# Recognizing a PadR family transcriptional regulator

A tyrosine on one helix of this PadR family transcriptional regulator offers a partner both an aromatic ring to lean against and a hydroxyl to hydrogen-bond. Beside it lie a nonpolar patch and a loop rich in basic side chains. The partner here is a helical minibinder of 84 residues. Every structure and binding outcome below is computed, and none is measured.

Target sequence: MNRNPQLPLTETVYYILLALIEPAHGYVIMSRVEAMSDGAVRLAPGTLYGALENLVKQRLIVRVESPDPRRKVYVITQEGYATLAQDAERMSHMVRIFEQTRGGAQHS

Starting binder: MSKEEEFIELAEDLIETVGDYGEEGKILKKALKKYVKARKKIKDSGDKKLQKLKKEAENALYAFMLDGDEGEKSNEKLIELINQ

This is the structural model for those sequences.
Amino acid sequence: MNRNPQLPLTETVYYILLALIEPAHGYVIMSRVEAMSDGAVRLAPGTLYGALENLVKQRLIVRVESPDPRRKVYVITQEGYATLAQDAERMSHMVRIFEQTRGGAQHS
Amino acid sequence: MSKEEEFIELAEDLIETVGDYGEEGKILKKALKKYVKARKKIKDSGDKKLQKLKKEAENALYAFMLDGDEGEKSNEKLIELINQ
């Protein structure tokens, strides 16, 4: 678990994988990432294009068929979801340690 | 064929066809027309207006390429020629 060489994910990749738990195409991915990050992550189209190519090569996402076959629709793979979940657990641990440390300081 | 002649050929071909590919296609057509016109007129490659139009065209082209794979090889070449 702790030795996944793909971790830590960048903030951009983390939100892209989250956005692709449900199938989406480019504009929808950009919109979901901006909304989920409360505007902190706004993807330029070229940045997203390169990230999607890399994530497909890493098998963390896959292109799927859509009703309009010209649309590029992607979705997270089982491997991608596992990677995302491992990074979420890593960060959850960091939050727990922060809260434990802060709670101790407040009770001193 | 020179890189500038190749750029003009690919850009004008895309302009002729892209308007029928939804909103991203319409945005790309407008942005690419402006950039092609400016690139033909403005000789100073560092001109601020030219650079703004270049970025807008590049962004619109990537947005179009994200939406589908129509003409992908030609569009990837056009990205290269924009950034020459």
């Amino acid at each position: 678990m702790n030795r996944n060489p793909q971790l830590p994910l960048t903030e951009t990749v983390y939100y892209i994988l989250l956005a692709l738990i449900e199938p989406a195409h480019g504009y929808v991915i950009m919109s979901r990432v901006e909304a989920m990050s409360d505007g902190a992550v706004r993807l330029a189209p070229g940045t997203l294009y390169g990230a999607l190519e890399n994530l497909v090569k890493q098998r963390l996402i896959v292109r799927v068929e859509s009703p309009d076959p010209r649309r590029k629709v992607y979705v997270i793979t089982q491997e991608g979801y596992a990677t995302l979940a491992q990074d979420a657990e890593r960060m959850s641990h960091m939050v727990r340690i922060f809260e434990q440390t802060r709670g101790g300081a407040q009770h001193s | 064929m020179s890189k500038e002649e190749e750029f003009i050929e690919l850009a004008e071909d895309l302009i002729e066809t892209v308007g029928d590919y939804g909103e991203e296609g319409k945005i790309l057509k407008k942005a690419l027309k402006k950039y092609v016109k400016a690139r033909k007129k403005i000789k100073d490659s560092g001109d601020k207006k030219l650079q703004k139009l270049k970025k807008e065209a590049e962004n619109a082209l990537y947005a179009f390429m994200l939406d589908g794979d129509e003409g992908e090889k030609s569009n990837e070449k056009l990205i290269e020629l924009i950034n020459q």

At the start, Tyr62, Ala63, Met65 and Leu66 of the binder's third helix cover the patch around target Pro45 and Tyr49. Binder Asp67 and Asp69 pair with target arginines, while Glu72 and Glu76, on the fourth helix, hydrogen-bond to target Tyr49. Each variant is made from and compared with the incumbent, the best design so far, and its edits carry forward only if it takes that place.

## The nonpolar patch and its basic edge

The first variant carries M65L, L66M and D69Y. Predicted affinity worsens sharply. In the incumbent, Met65 and Leu66 rest against target Tyr49, and the loop residue Asp69 forms a salt bridge with target Arg63. The variant has no reliable placement, and no single edit can be blamed.

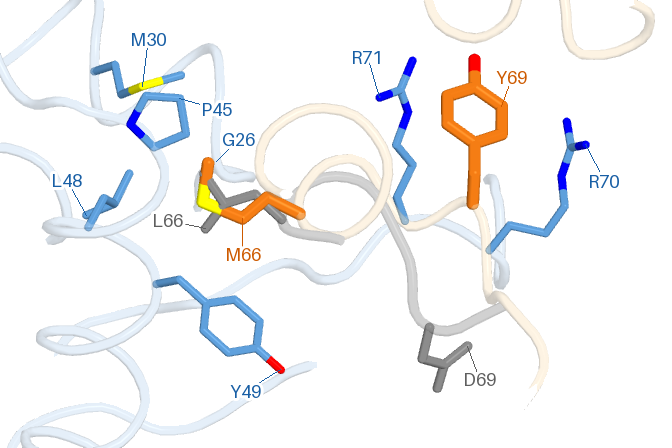
L66M and D69Y, with old side chains gray, new ones orange, and target residues including Pro45, Tyr49 and Arg70 blue. Dashes in these pictures mark polar contacts in a single prediction; some don't hold up in repeat predictions, and the text doesn't count them.

For binding, D67E with D69Y is predicted to be detrimental. The original aspartates pair with target Arg71 and Arg63, respectively. Lengthening one acid and removing the other may spoil this charge matching, though the new pose is too uncertain to tell.

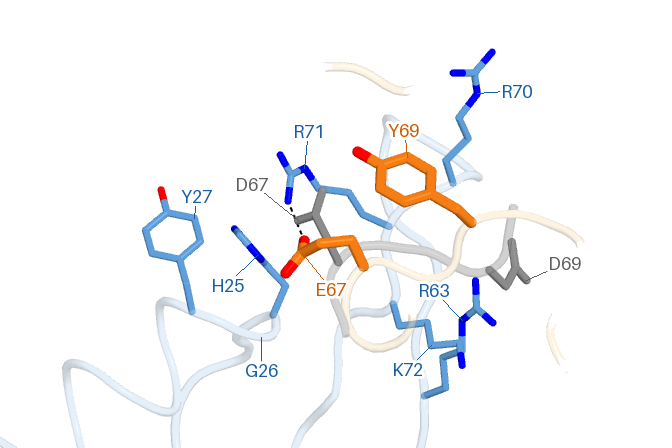
D67E and D69Y near target Arg63, Arg71 and Lys72.

L66Q with D69Y registers a large fall in computed affinity. Binder Leu66 normally nestles among target Pro45, Leu48 and Tyr49, where a polar amide would plausibly be costly to bury. The charge at binder position 69 also goes, and no dependable pose emerges.

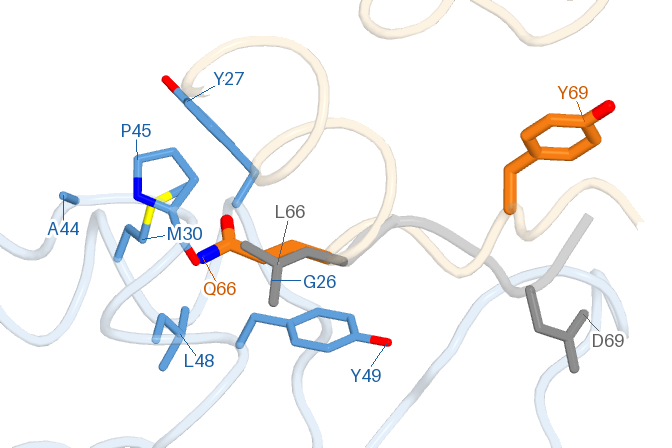
L66Q and D69Y, overlaid on the incumbent's pose, near target Pro45, Leu48 and Tyr49.

## The third and fourth helices

Checked in silico, E58K with K77R looks like a wash. These positions, on the third and fourth helices, make no lasting contact with the target before or after, which probably explains why even a charge reversal is tolerated.

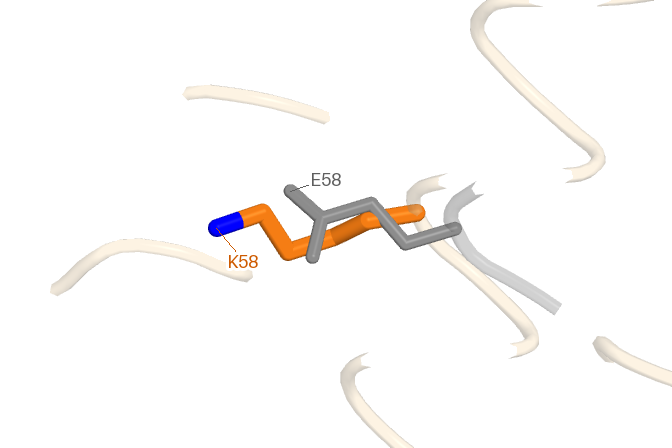
E58K, with no target residue close enough to draw.

E72M with E76Q is expected to strongly disfavor complex formation. The incumbent's glutamates hydrogen-bond to target Tyr49, and Glu72 also pairs with target Lys72. The variant cannot be placed reliably, but these attractions seem to outweigh any relief from repulsion by nearby target Glu53.

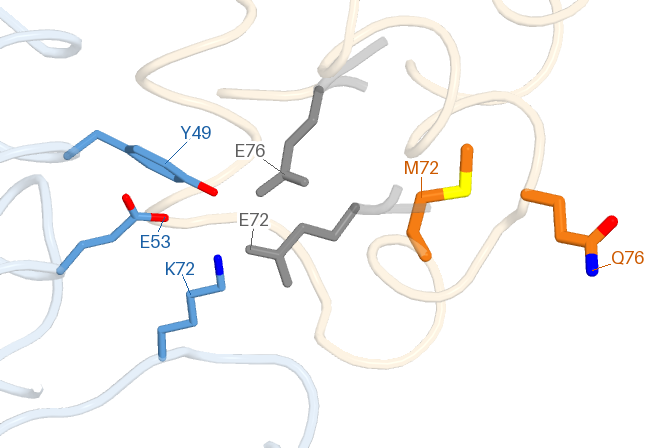
E72M and E76Q, overlaid on the incumbent's pose, near target Tyr49, Glu53 and Lys72.

The next variant carries L66I alone. Predicted affinity worsens. Isoleucine is as nonpolar as leucine but branches closer to the backbone, which may alter its fit against target Pro45, Leu48 and Tyr49 in this background. An uncertain pose leaves the cause open.

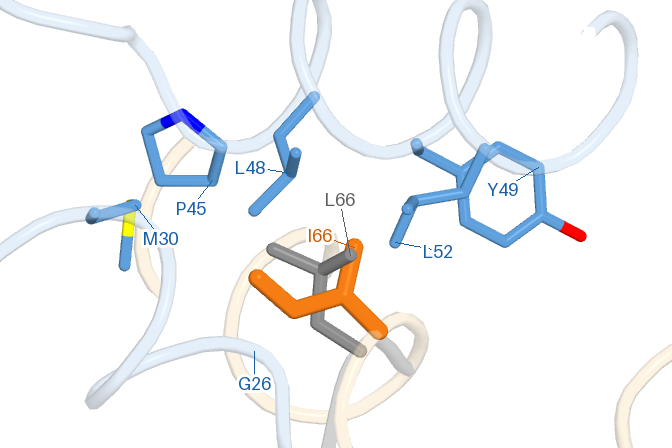
L66I among target Pro45, Leu48, Tyr49 and Leu52.

## Where loop meets loop

For binding, G68W is predicted to be highly beneficial, and the variant becomes the incumbent. The binder's loop glycine only grazes the target, whereas tryptophan lies against target Arg70 and Arg71. A broad, electron-rich indole suits arginine's flat cationic group, a likely source of the gain. Binder Glu24 also acquires a salt bridge to target Arg71, and binder Asp67 reaches target His25 and Gly26.

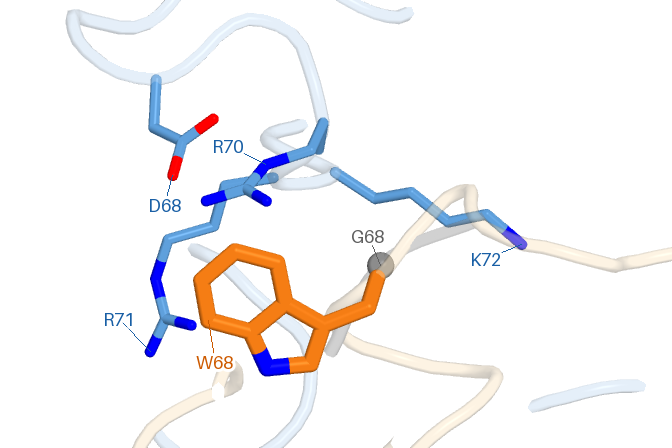
G68W beside target Arg70, Arg71 and Lys72.

D67S registers about level in computed affinity and is not kept. At the end of the third helix, serine gives up aspartate's hydrogen bonds to the backbone of target Gly26 and Tyr27. It still engages target His25 and bonds main chain to main chain with target Lys72, so the charge appears dispensable.

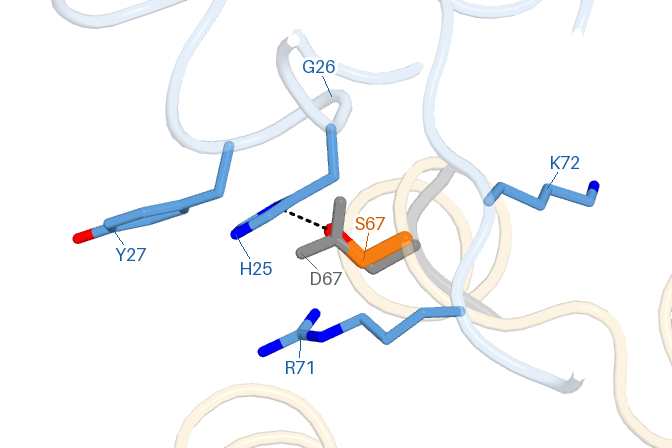
D67S near target His25, Gly26, Tyr27 and Lys72.

## Around the target's tyrosine and proline

M65F with E72M is expected to strongly disfavor complex formation. Phenylalanine preserves the contacts of binder Met65, but Met72 abandons glutamate's bonds to target Tyr49 and Lys72, and binder Glu76 loses its hydrogen bond to that tyrosine too. Suspicion falls on E72M, although no variant isolates it.

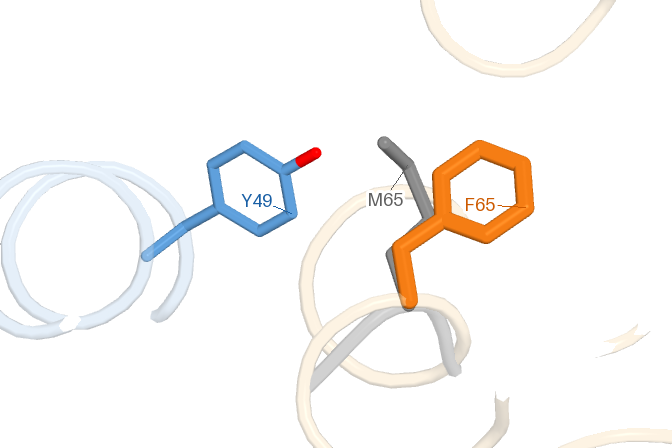
M65F beside target Tyr49.

With Y62L, predicted affinity worsens. Binder Tyr62 spans target Pro45, Gly46 and Tyr49, while leucine reaches only the glycine. The ring probably covers this surface better, and contacts gained elsewhere, including a hydrogen bond from binder Tyr21 to target Arg70, do not compensate.

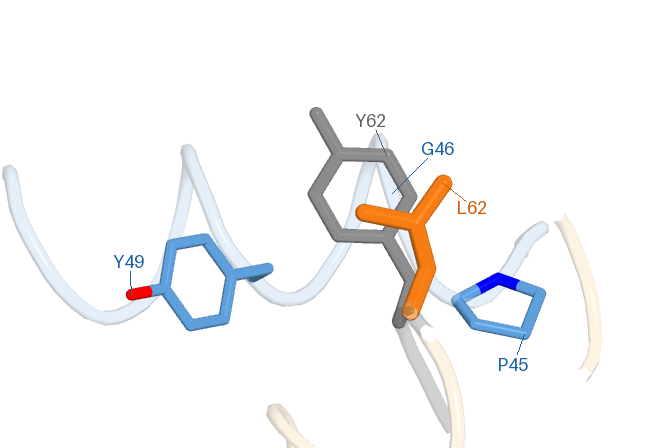
Y62L beside target Pro45, Gly46 and Tyr49.

For binding, L66I with D67T is predicted to be beneficial, and both edits carry forward. Ile66 retains leucine's nonpolar contacts and adds packing and a backbone hydrogen bond with target Gly26. Thr67 sheds aspartate's side-chain hydrogen bonds and rests against target His25 and Arg71, while binder Glu24 loses its salt bridge. Since L66I alone fares worse earlier, its effect may depend on Thr67, Trp68 or both.

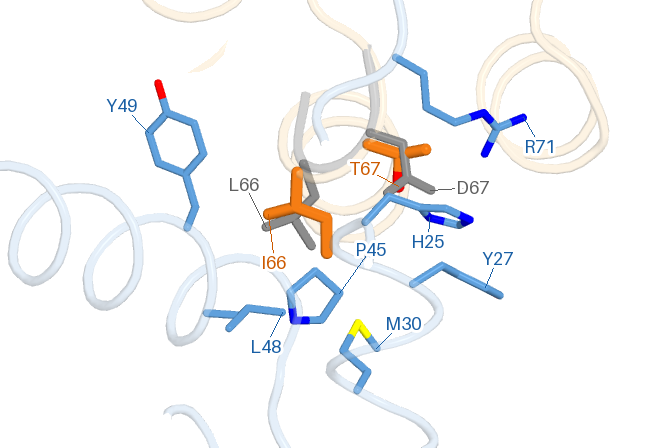
L66I and D67T near target His25, Met30, Leu48 and Arg71.

A63Y with E70L registers a fall in computed affinity. Tyr63 adds target Tyr27 to alanine's contact with Pro45, and Leu70 loses glutamate's faint touch on target Arg70. Meanwhile binder Thr67 leaves target His25, and binder Glu72 leaves target Tyr49. The rigid new ring may displace its neighbors, though the loop edit could contribute.

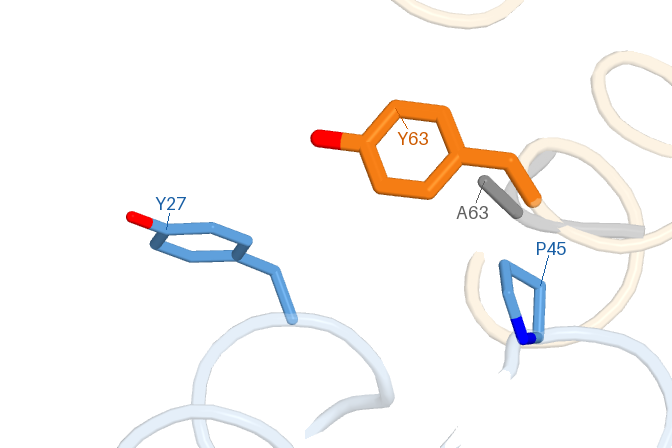
A63Y beside target Tyr27 and Pro45.

## The tip of the third helix and its neighbors

Checked in silico, K34E with T67S looks like an even trade, and the incumbent stays. Position 34, on the second helix, has no steady partner either way. Ser67 exchanges threonine's packing for hydrogen bonds to target His25 and the Tyr27 backbone, and binder Glu24 regains its salt bridge.

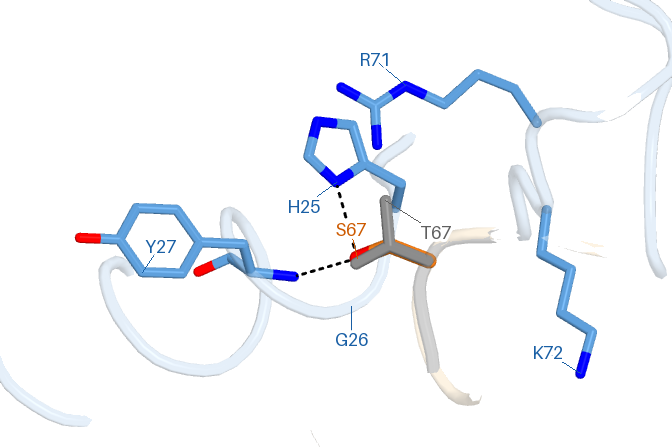
T67S near target His25, Tyr27 and Lys72.

I66Q with W68G is expected to strongly disfavor complex formation. The edits put a polar group at the nonpolar patch and strip the indole from target Arg70 and Arg71. No trustworthy pose remains, and both losses plausibly matter.

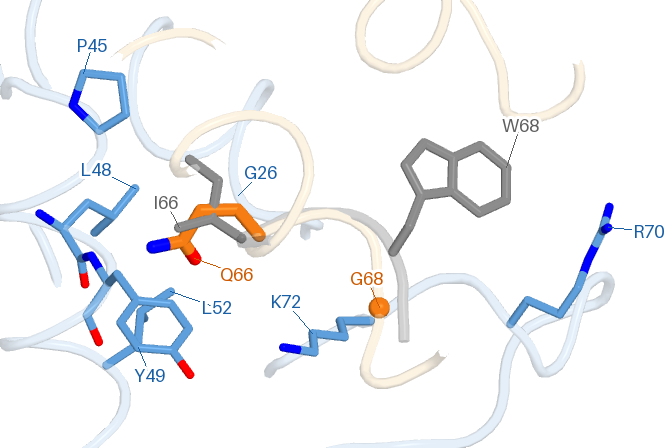
I66Q and W68G, overlaid on the incumbent's pose, near target Leu48, Tyr49 and Arg70.

Another variant carries I66R, D69Y and E76D. Predicted affinity worsens sharply. Arginine brings charge to the nonpolar patch, tyrosine forfeits the salt bridge to target Arg63, and the shorter acid may fall short of target Tyr49. Without a credible pose, these remain inferences.

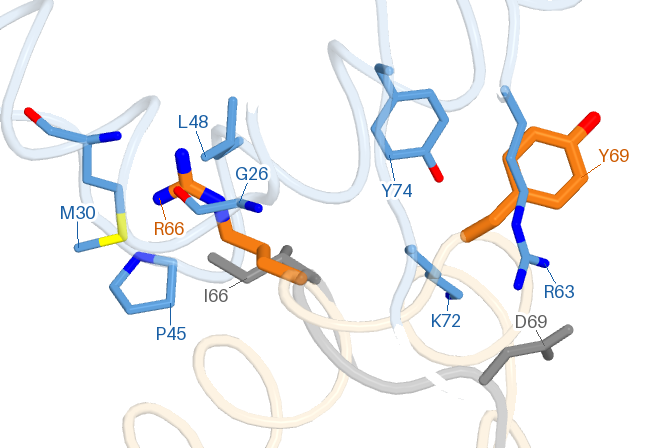
I66R and D69Y, overlaid on the incumbent's pose, near target Met30, Leu48 and Arg63.

For binding, the combination of I27D, A63M and T67S is predicted to be beneficial, giving a new incumbent. On the second helix, Asp27 hydrogen-bonds to target Tyr27, which isoleucine merely brushes. Flexible Met63 extends beyond target Pro45 to Gly26, Tyr27 and Met30, as binder Ile66 withdraws from Gly26 and Met30. Ser67 keeps only the backbone bond to target Lys72, while binder Tyr21, Glu24 and Asn59 gain contacts. T67S makes little difference earlier, so the gain probably comes from one or both of the other edits.

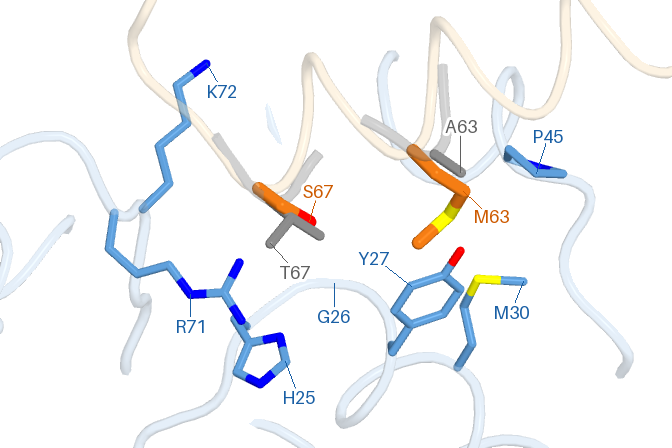
T67S and A63M near target Tyr27, Met30, Pro45 and Lys72.

## The polar rim

Y62L with D69E registers a fall in computed affinity. Leu62 loses target Gly46, and Glu69 keeps the salt bridge to target Arg63 but no longer packs against Arg70. Binder Glu72 and Glu76 also lose their hydrogen bonds to target Tyr49. Because Y62L is unfavorable alone, the longer acid need not be at fault.

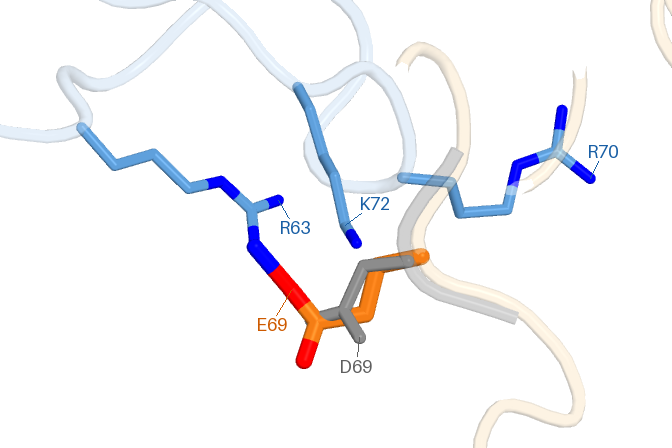
D69E near target Arg63, Arg70 and Lys72.

Checked in silico, E4N, V36I and E76K together look neutral and are not kept. Positions 4 and 36, on the first and second helices, lie outside the interface. Lys76 gives up the hydrogen bond to target Tyr49 but removes a like charge near target Glu53, effects that may cancel.

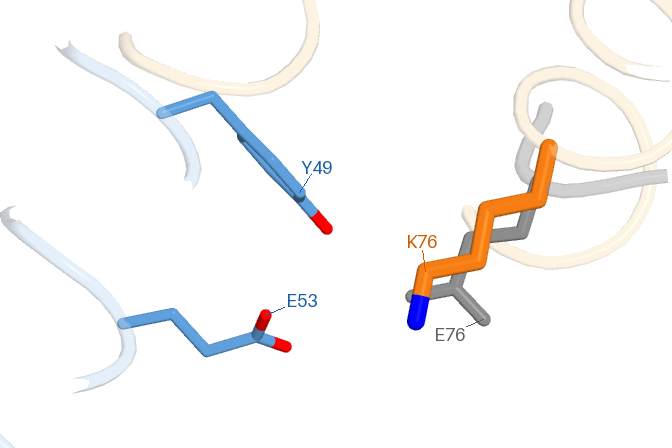
E76K near target Tyr49 and Glu53.

Y21Q with W68E is expected to strongly disfavor complex formation. In the incumbent, both loop aromatics press against target Arg70, and Tyr21 also hydrogen-bonds to it. Their replacements only skim the target, suggesting that an opposite charge is a poor substitute for aromatic surface here.

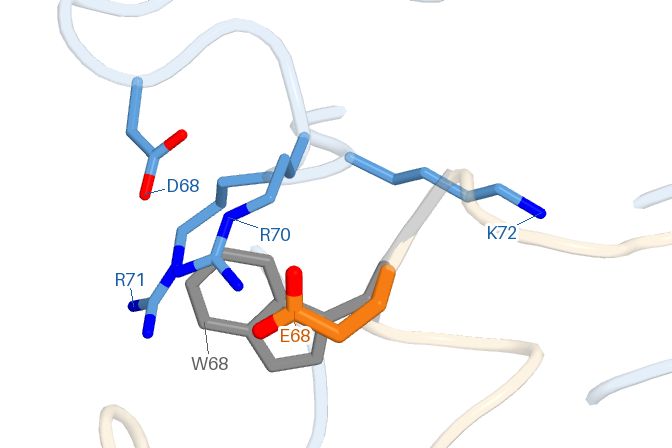
W68E near target Asp68, Arg70, Arg71 and Lys72.

## The interface as a whole

The best design carries I27D, A63M, L66I, D67S and G68W relative to the start. It is predicted to bind far better, with a confidently modelled interface.

Final binder: MSKEEEFIELAEDLIETVGDYGEEGKDLKKALKKYVKARKKIKDSGDKKLQKLKKEAENALYMFMISWDEGEKSNEKLIELINQ

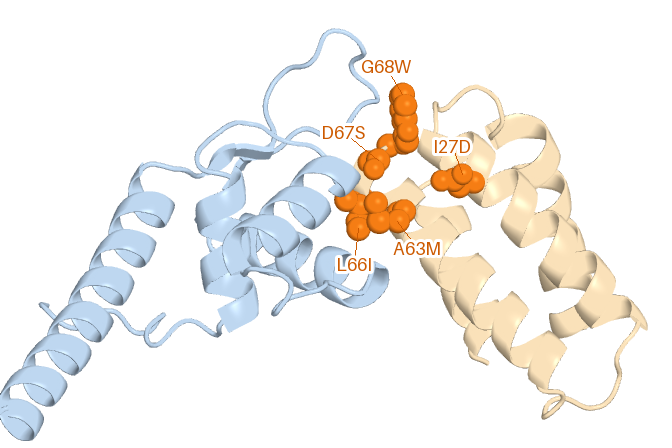
The final complex, with the target pale blue, the binder pale orange, and side chains that differ from the start as orange spheres.

The predictions favor nonpolar cover around target Pro45 and Tyr49, supplied by binder Tyr62, methionines at 63 and 65, and leucine or isoleucine at 66, depending on its neighbors. Against the target's basic loop they favor binder Trp68, the clearest single gain, accompanied by Tyr21. Binder position 67 bonds through its backbone and accepts aspartate, serine or threonine.

At the rim, the favored design places binder Asp69 at target Arg63, Glu72 at target Tyr49 and Lys72, Glu24 at target Arg71, and Asp27 at target Tyr27, while binder position 76 is more forgiving. The predictions argue against leucine at 62 and against giving up the indole at 68. On the weaker evidence of combined edits, they also discourage polar or charged side chains at 66, tyrosine at 63 or 69, and loss of the acid at 72.